Substitutions in a minibinder against a bacterial immunity protein 35 domain

The target is an Immunity protein 35 domain-containing protein from bacteria, and the binder is a helical minibinder of 90 residues.

Target sequence: MITIETAKSIVDKLIPNGFHITSIKEGNLYWYFGVKSDDGLPLPGISPIVIDKKTGNSTGIPSAPYYVRNEDPLPIELDYENAITIM

Starting binder sequence: SDFLFDLLEMALDVFEKKGYSYFNISEKELEKVEEEYKKLFKKVQKSEEQKEKNKKYIKNFDKIKNFFMEYKGKIKSEKQLEKIFYKYIN

A model of the two together, with the target as the first chain:
């Protein structure tokens, strides 16, 4: 399992200049990083940034929620719903 | 599709930051949100891929504006907004 510090370092390399991590949630499977600009604007197309706790790989979560899609939630969607806020 | 949902979620975050109400948002307020994103996209043009992505977001912001103007006064919750928007773009 990678540490939160390693995950933060990975995310820092992924985000554009002028953006920074504003929140961290811990799931069973993933770390979830909220990111905003220095002016407080959200990062388009990537929110949250999701890091696999085993591999450090970045992955995606659907932006359209499962309940509007009329589908069963994906495992990552359940992990995110149950994630605990760290900061 | 999912791309337009990203754009919707971004707009809602800006609404919250500015104190705008998604159920009573004006065209003037939507234009201010659009201006914020144009400024942001100028700052984050690191690569040709990012530049093309930003052009796609800007091009499609009219769909967000049209959606909020069409459903003004008809939306009572964020979950309802998400359901209606999903249907609107599909």
């Amino acid at each position: 399992m990678i540490t939160i510090e390693t995950a933060k370092s990975i995310v820092d390399k992924l985000i554009p200049n002028g953006f920074h991590i504003t929140s961290i949630k811990e799931g069973n499977l993933y770390w979830y990083f909220g990111v905003k600009s220095d002016d407080g604007l959200p990062l388009p197309g990537i929110s949250p940034i999701v890091i696999d706790k085993k591999t450090g790989n970045s992955t995606g979560i659907p932006s359209a929620p499962y309940y509007v899609r009329n589908e069963d939630p994906l495992p990552i969607e359940l992990d995110y719903e149950n994630a605990i806020t760290i900061m | 599709s999912d791309f337009l949902f990203d754009l919707l979620e971004m707009a809602l975050d800006v609404f919250e930051k500015k104190g705008y109400s998604y159920f009573n948002i004006s065209e003037k307020e939507l234009e201010k949100v659009e201006e914020e994103y144009k400024k942001l996209f100028k700052k984050v043009q690191k690569s040709e891929e990012q530049k093309e992505k930003n052009k796609k977001y800007i091009k499609n912001f009219d769909k967000i504006k049209n959606f909020f103007m069409e459903y003004k006064g008809k939306i009572k919750s964020e979950k309802q907004l998400e359901k209606i928007f999903y249907k609107y773009i599909n």

The structures and binding effects described here all come from computation, not experiment.

In the starting design, the binder's first two helices lie against a target loop that includes Leu41, Pro42 and Pro44. The beginning of helix 1 also meets the target's Ser63, Ala64 and Pro65, while helix 4 rests on its Tyr67, Val68 and Arg69. Each round alters the best design so far, called the parent sequence, and is compared with it.

Round 1. Is D2M/F5Y worth making? Result: probably not, as binding is predicted to fall. In the parent's helix 1, Asp2 hydrogen bonds to the backbone of the target's Ser63 and Ala64, and Phe5 lies against Ser63 through Pro65. Methionine cannot make those bonds, and tyrosine adds a hydroxyl that may fit poorly. The variant has no reliable modelled placement, so either could be responsible.

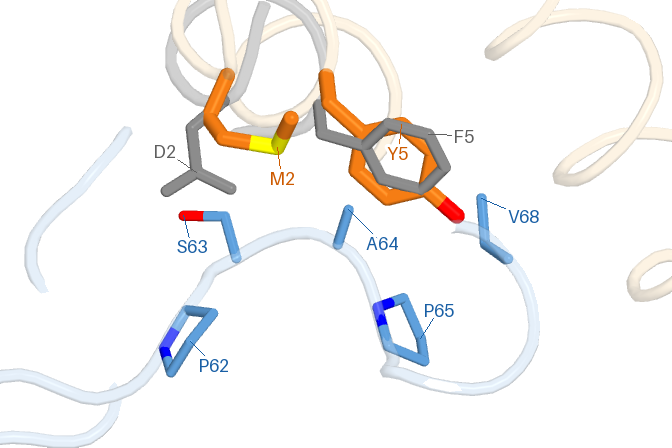
D2M and F5Y near the target's Pro62 to Pro65 and Val68, with old side chains gray, new ones orange and target residues blue. Here and below, any dashes link polar atoms that lie close in one sampled model; only those that persist from model to model count as bonds in the text.

Round 2. Should F5A/Y86W bind worse than the parent sequence? Result: yes, much worse, by prediction. Alanine removes the binder's Phe5 ring, while tryptophan enlarges Tyr86, which sits in helix 4 against the target's Ala64, Val68 and Arg69. A gap and crowding are both plausible, but the complex is too uncertain to tell.

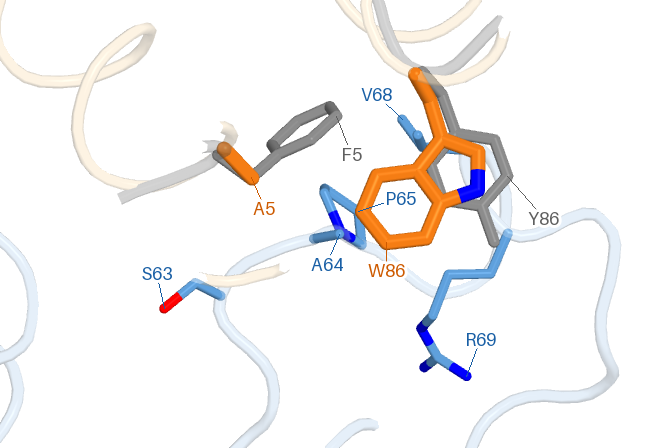
F5A and Y86W beside the target's Ser63 to Pro65, Val68 and Arg69.

Round 3. What is the expected outcome of V14I/Y86F? Result: binding likely comparable to the parent's. In helix 1, Ile14 touches the target's Pro42 where valine touched Leu41. Phe86 loses the target's Ala64 but keeps Val68 and Arg69, suggesting that the tyrosine hydroxyl is dispensable.

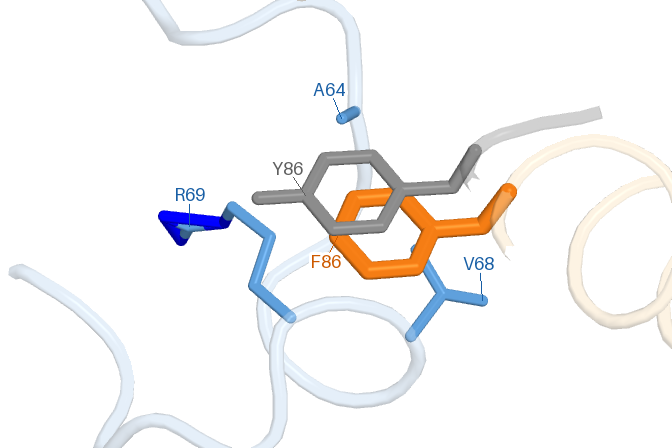
Y86F with the target's Ala64, Val68 and Arg69.

Round 4. Is Y57L/Y86I harmful or helpful to the complex? Result: harmful, in the prediction. Two binder rings become aliphatic side chains: Tyr57 in helix 3, which leans on the target's Pro44, and Tyr86. Isoleucine may cover the target's Val68 and Arg69 less well than a ring, though no trustworthy arrangement emerges to check this.

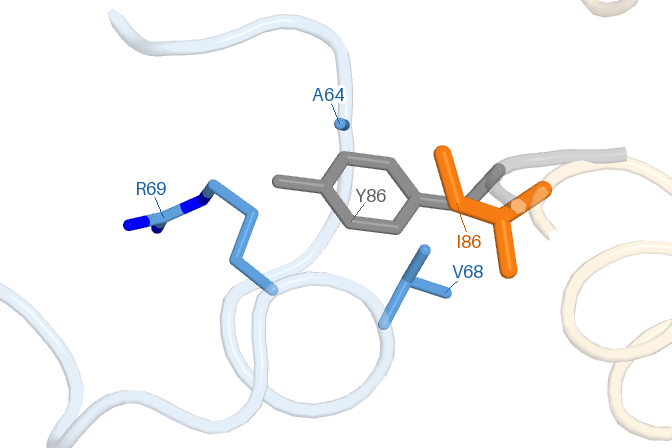
Y86I near the target's Ala64, Val68 and Arg69.

Round 5. How does predicted affinity change with Y37L/I89V? Result: it rises sharply. The binder's Tyr37, in helix 2, rested on the target's Pro42, whereas Leu37 has no consistent contact. Position 89 in helix 4 has none before or after. Elsewhere, the binder's Lys17, Leu40 and Val44 gain contact with the target's Leu41, Pro42 and Pro44 respectively, while Tyr57 leaves Pro44. The smaller leucine may let helix 2 settle against the loop, though neither substitution is tested alone. This variant becomes the parent sequence.

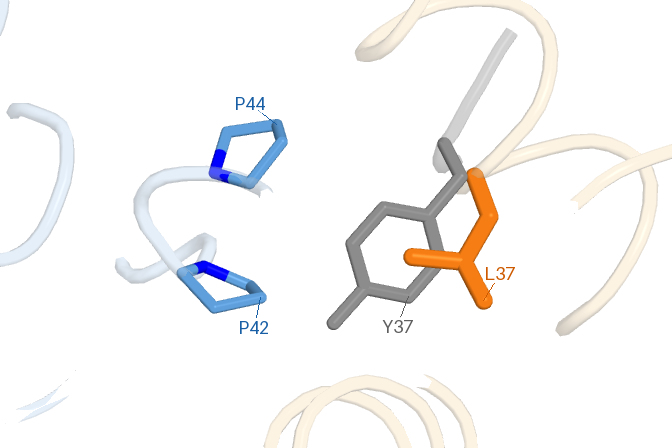
Y37L beside the target's Pro42 and Pro44.

Round 6. Would E36D/E82D make the complex more or less stable? Result: about equally stable, as modelled. Both acids get shorter. Asp36 in helix 2 only grazes the target's Leu41, which glutamate lay against. Asp82 in helix 4 keeps the hydrogen bond to the target's Tyr67 and adds contact with Pro65, so length seems to matter little there.

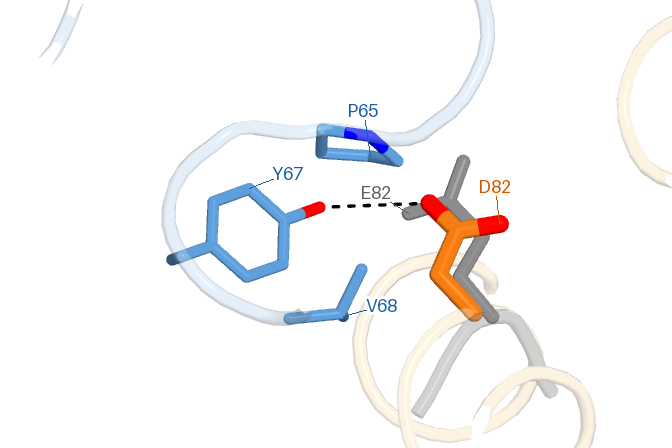
E82D with the target's Pro65, Tyr67 and Val68.

Round 7. Is K17L/E36L worth making? Result: probably yes, since a gain in binding is predicted. Lys17 in helix 1 touched the target's Leu41 and hydrogen bonded to the backbone of Asp39. Leu17 gives up that bond and nestles against Gly40 and Leu41, while the binder's Leu36 loses steady contact with the target. Removing two charged side chains beside a nonpolar patch may be what helps. Both substitutions join the parent sequence.

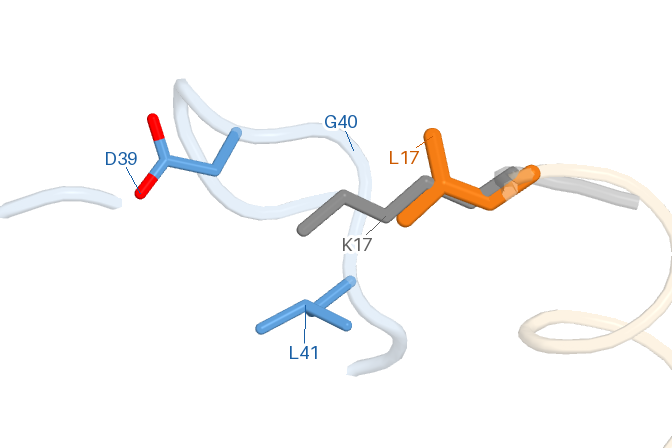
K17L beside the target's Asp39, Gly40 and Leu41.

Round 8. Should F15I/E82L bind worse than the parent sequence? Result: no, it is expected to bind about the same. Position 15 in helix 1 makes no regular target contact either way. Leu82 gives up the hydrogen bond to the target's Tyr67 and only brushes that area, so the bond appears optional.

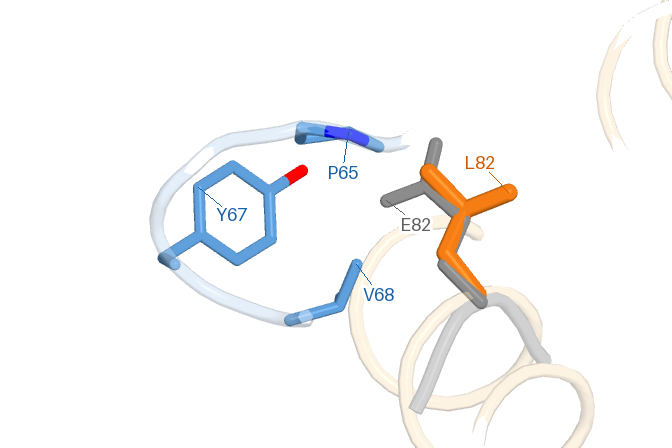
E82L near the target's Pro65, Tyr67 and Val68.

Round 9. What is the expected outcome of V14H/L40Q? Result: binding likely to be severely impaired. His14 presses on the target's Leu41 and Pro42, which valine only skimmed. In helix 2, Leu40 covered the target's Leu41, Pro42 and Pro44; Gln40 keeps Pro44 and hydrogen bonds to the Pro42 backbone. The binder's Met10 also loses Pro42, and its Asp13 loses a salt bridge to the target's Lys36. Polar groups seem a poor trade for nonpolar cover here.

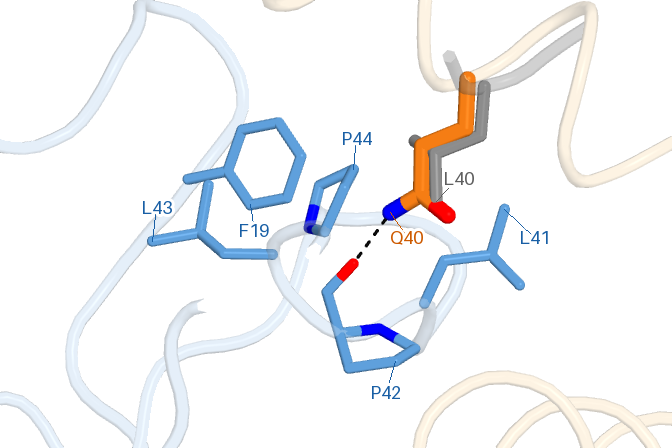
L40Q with the target's Phe19 and Leu41 to Pro44.

Round 10. Is F5L/V44M harmful or helpful? Result: predicted to be very harmful. Leu5 retains only the target's Ala64, and the binder's Asp2 loses its backbone hydrogen bonds. In the loop after helix 2, Met44 keeps valine's contacts with the target's Phe19 and Pro44 and adds Pro16. The lost contacts suggest that the Phe5 ring steadies the start of helix 1, though methionine may share the blame.

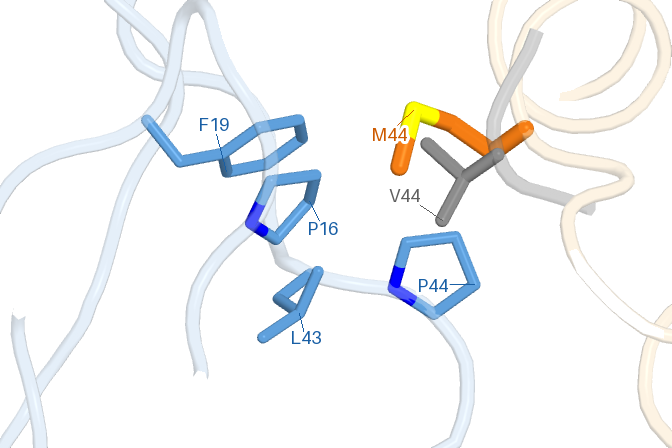
V44M among the target's Pro16, Phe19, Leu43 and Pro44.

Round 11. How does predicted affinity change with L40F/K53L? Result: it drops steeply. Phe40 keeps leucine's contacts and also reaches the target's Phe19 and Ser37. Position 53 in helix 3 only grazes the target's Gly45 in both designs. The contacts do not explain the drop, though the ring may be too bulky.

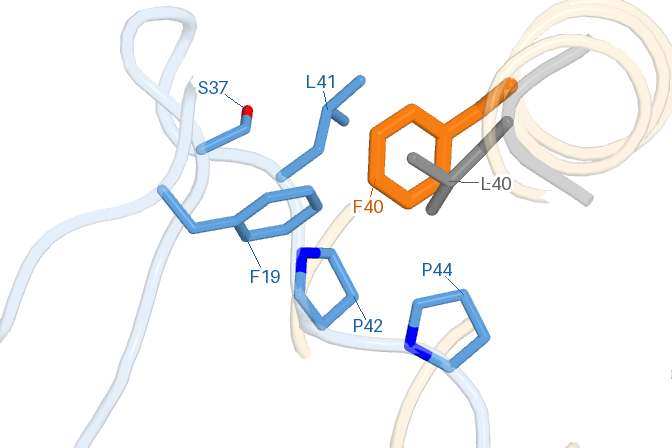
L40F with the target's Phe19, Ser37, Leu41, Pro42 and Pro44.

Round 12. Would L17A/K53Y make the complex more or less stable? Result: computed stability is about the same. Ala17 has only faint contact with the target's Asp39 to Leu41, and Tyr53 has no steady partner. The binder's Val14 closes on the target's Leu41 and Pro42, perhaps compensating. The predicted gain in round 7 may therefore owe more to losing lysine, or to E36L, than to Leu17's packing.

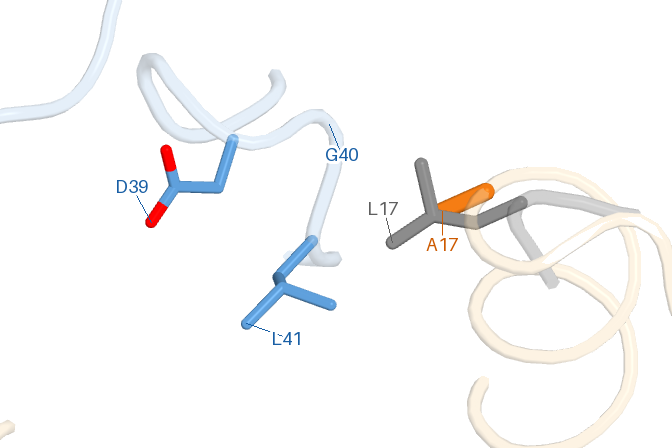
L17A beside the target's Asp39, Gly40 and Leu41.

Round 13. Is E82D/Y86F worth making? Result: not for binding, where no change is expected. Asp82 again bonds to the target's Tyr67 and touches Pro65. Phe86 stays on the target's Val68 but lets go of Arg69. Helix 4 seems to accept these conservative changes.

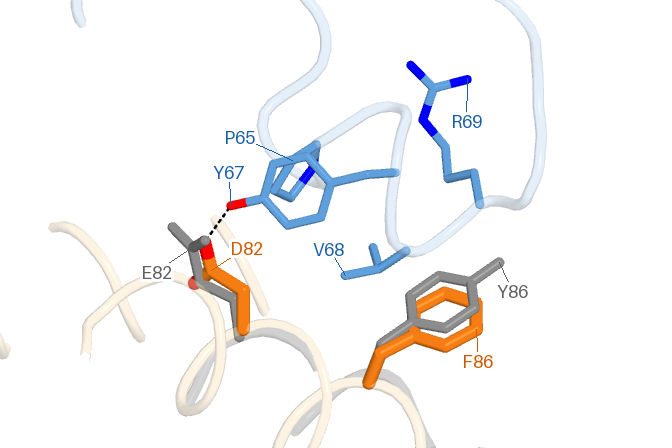
E82D and Y86F with the target's Pro65 and Tyr67 to Arg69.

Round 14. Should L40R/Y57F bind worse than the parent sequence? Result: yes, it is predicted to be far weaker. Arg40 forms a salt bridge with the target's Asp39 and touches Phe19 and Leu41, but abandons Pro42 and Pro44. Phe57 lies against the target's Pro44 and Gly45, where tyrosine only skimmed Gly45. The salt bridge apparently cannot replace leucine's fit over the prolines.

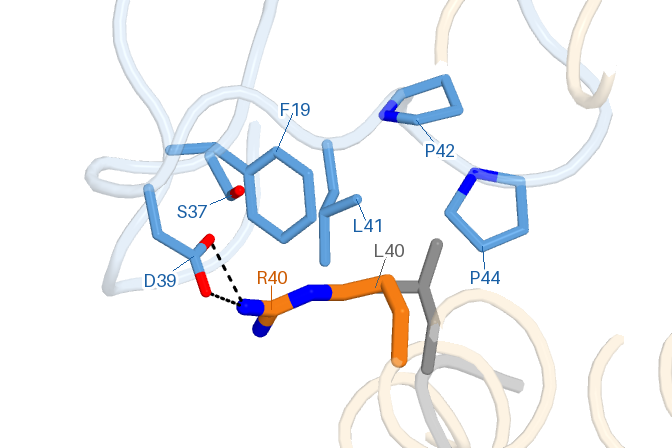
L40R with the target's Phe19, Ser37, Asp39, Leu41, Pro42 and Pro44.

Round 15. What is the expected outcome of D13E/L37Y? Result: binding likely much weaker than the parent's. Glu13 in helix 1 keeps aspartate's salt bridge to the target's Lys36 and its contact with Pro42. The restored Tyr37 lies on the target's Pro42 and Pro44 and hydrogen bonds to the Pro42 backbone, but the binder's Leu17 and Leu40 both lose the target's Leu41. Together with round 5, this suggests that tyrosine props the helices away from their better fit, although D13E may contribute.

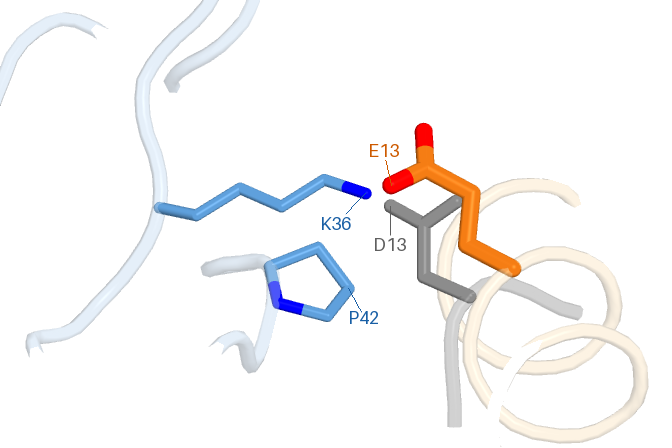
D13E beside the target's Lys36 and Pro42.

Round 16. Is Q50R/Y57F harmful or helpful? Result: harmful, according to the prediction. In helix 3, Gln50 rested on the target's Pro44, and Arg50 hydrogen bonds to that residue's backbone instead. Phe57 sits closer against the target's Gly45 than tyrosine did. These small shifts give no clear cause.

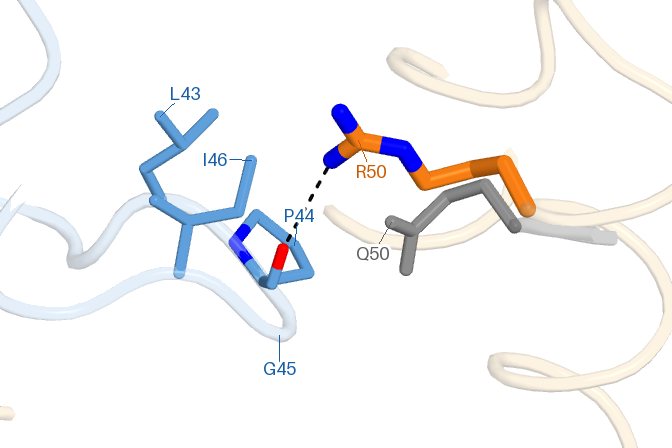
Q50R near the target's Leu43, Pro44, Gly45 and Ile46.

Round 17. How does predicted affinity change with F5L/L40F? Result: it falls a long way. The binder loses the ring facing the target's Ser63 to Pro65 and gains one where leucine fitted over Leu41, Pro42 and Pro44. No dependable placement is found, but the outcome agrees with rounds 10 and 11, which each included one of these substitutions.

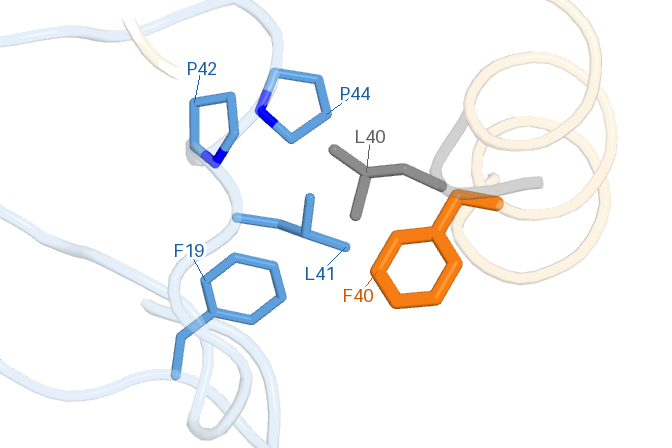
L40F, laid onto the parent's pose, with the target's Phe19, Leu41, Pro42 and Pro44.

The best design overall comes from round 7 and carries K17L/E36L/Y37L/I89V. It is predicted to bind far better than the starting design, with a confidently modelled interface.

Final binder sequence: SDFLFDLLEMALDVFELKGYSYFNISEKELEKVEELLKKLFKKVQKSEEQKEKNKKYIKNFDKIKNFFMEYKGKIKSEKQLEKIFYKYVN

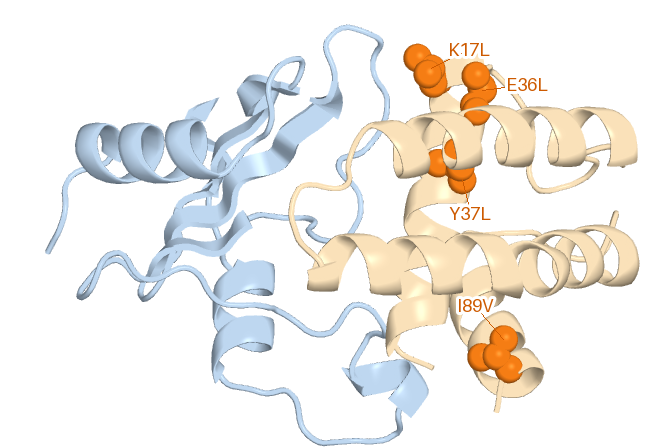
The final complex, with the target pale blue, the binder pale orange and side chains that differ from the start as orange spheres.

So what does this target want? The predictions favor well-fitted nonpolar cover over its Leu41, Pro42 and Pro44, supplied by the binder's Leu40 with Met10, Phe41 and Val44. They favor leucine over tyrosine at binder position 37, and uncharged residues at 17 and 36, with leucine or alanine serving at 17. At the target's Ser63 to Pro65, they favor Phe5, flanked by the hydrogen-bonding Asp2 and Asp6. The binder's Asp13 pairs with the target's Lys36, and either tyrosine or phenylalanine at 86 covers its Val68. Binder position 82 is forgiving.

The predictions argue against replacing Phe5, or putting a polar, charged or aromatic side chain at 40, though every such test carried a second substitution. An added hydrogen bond or salt bridge is no reason to expect tighter binding when it costs the nonpolar fit over the target's proline loop.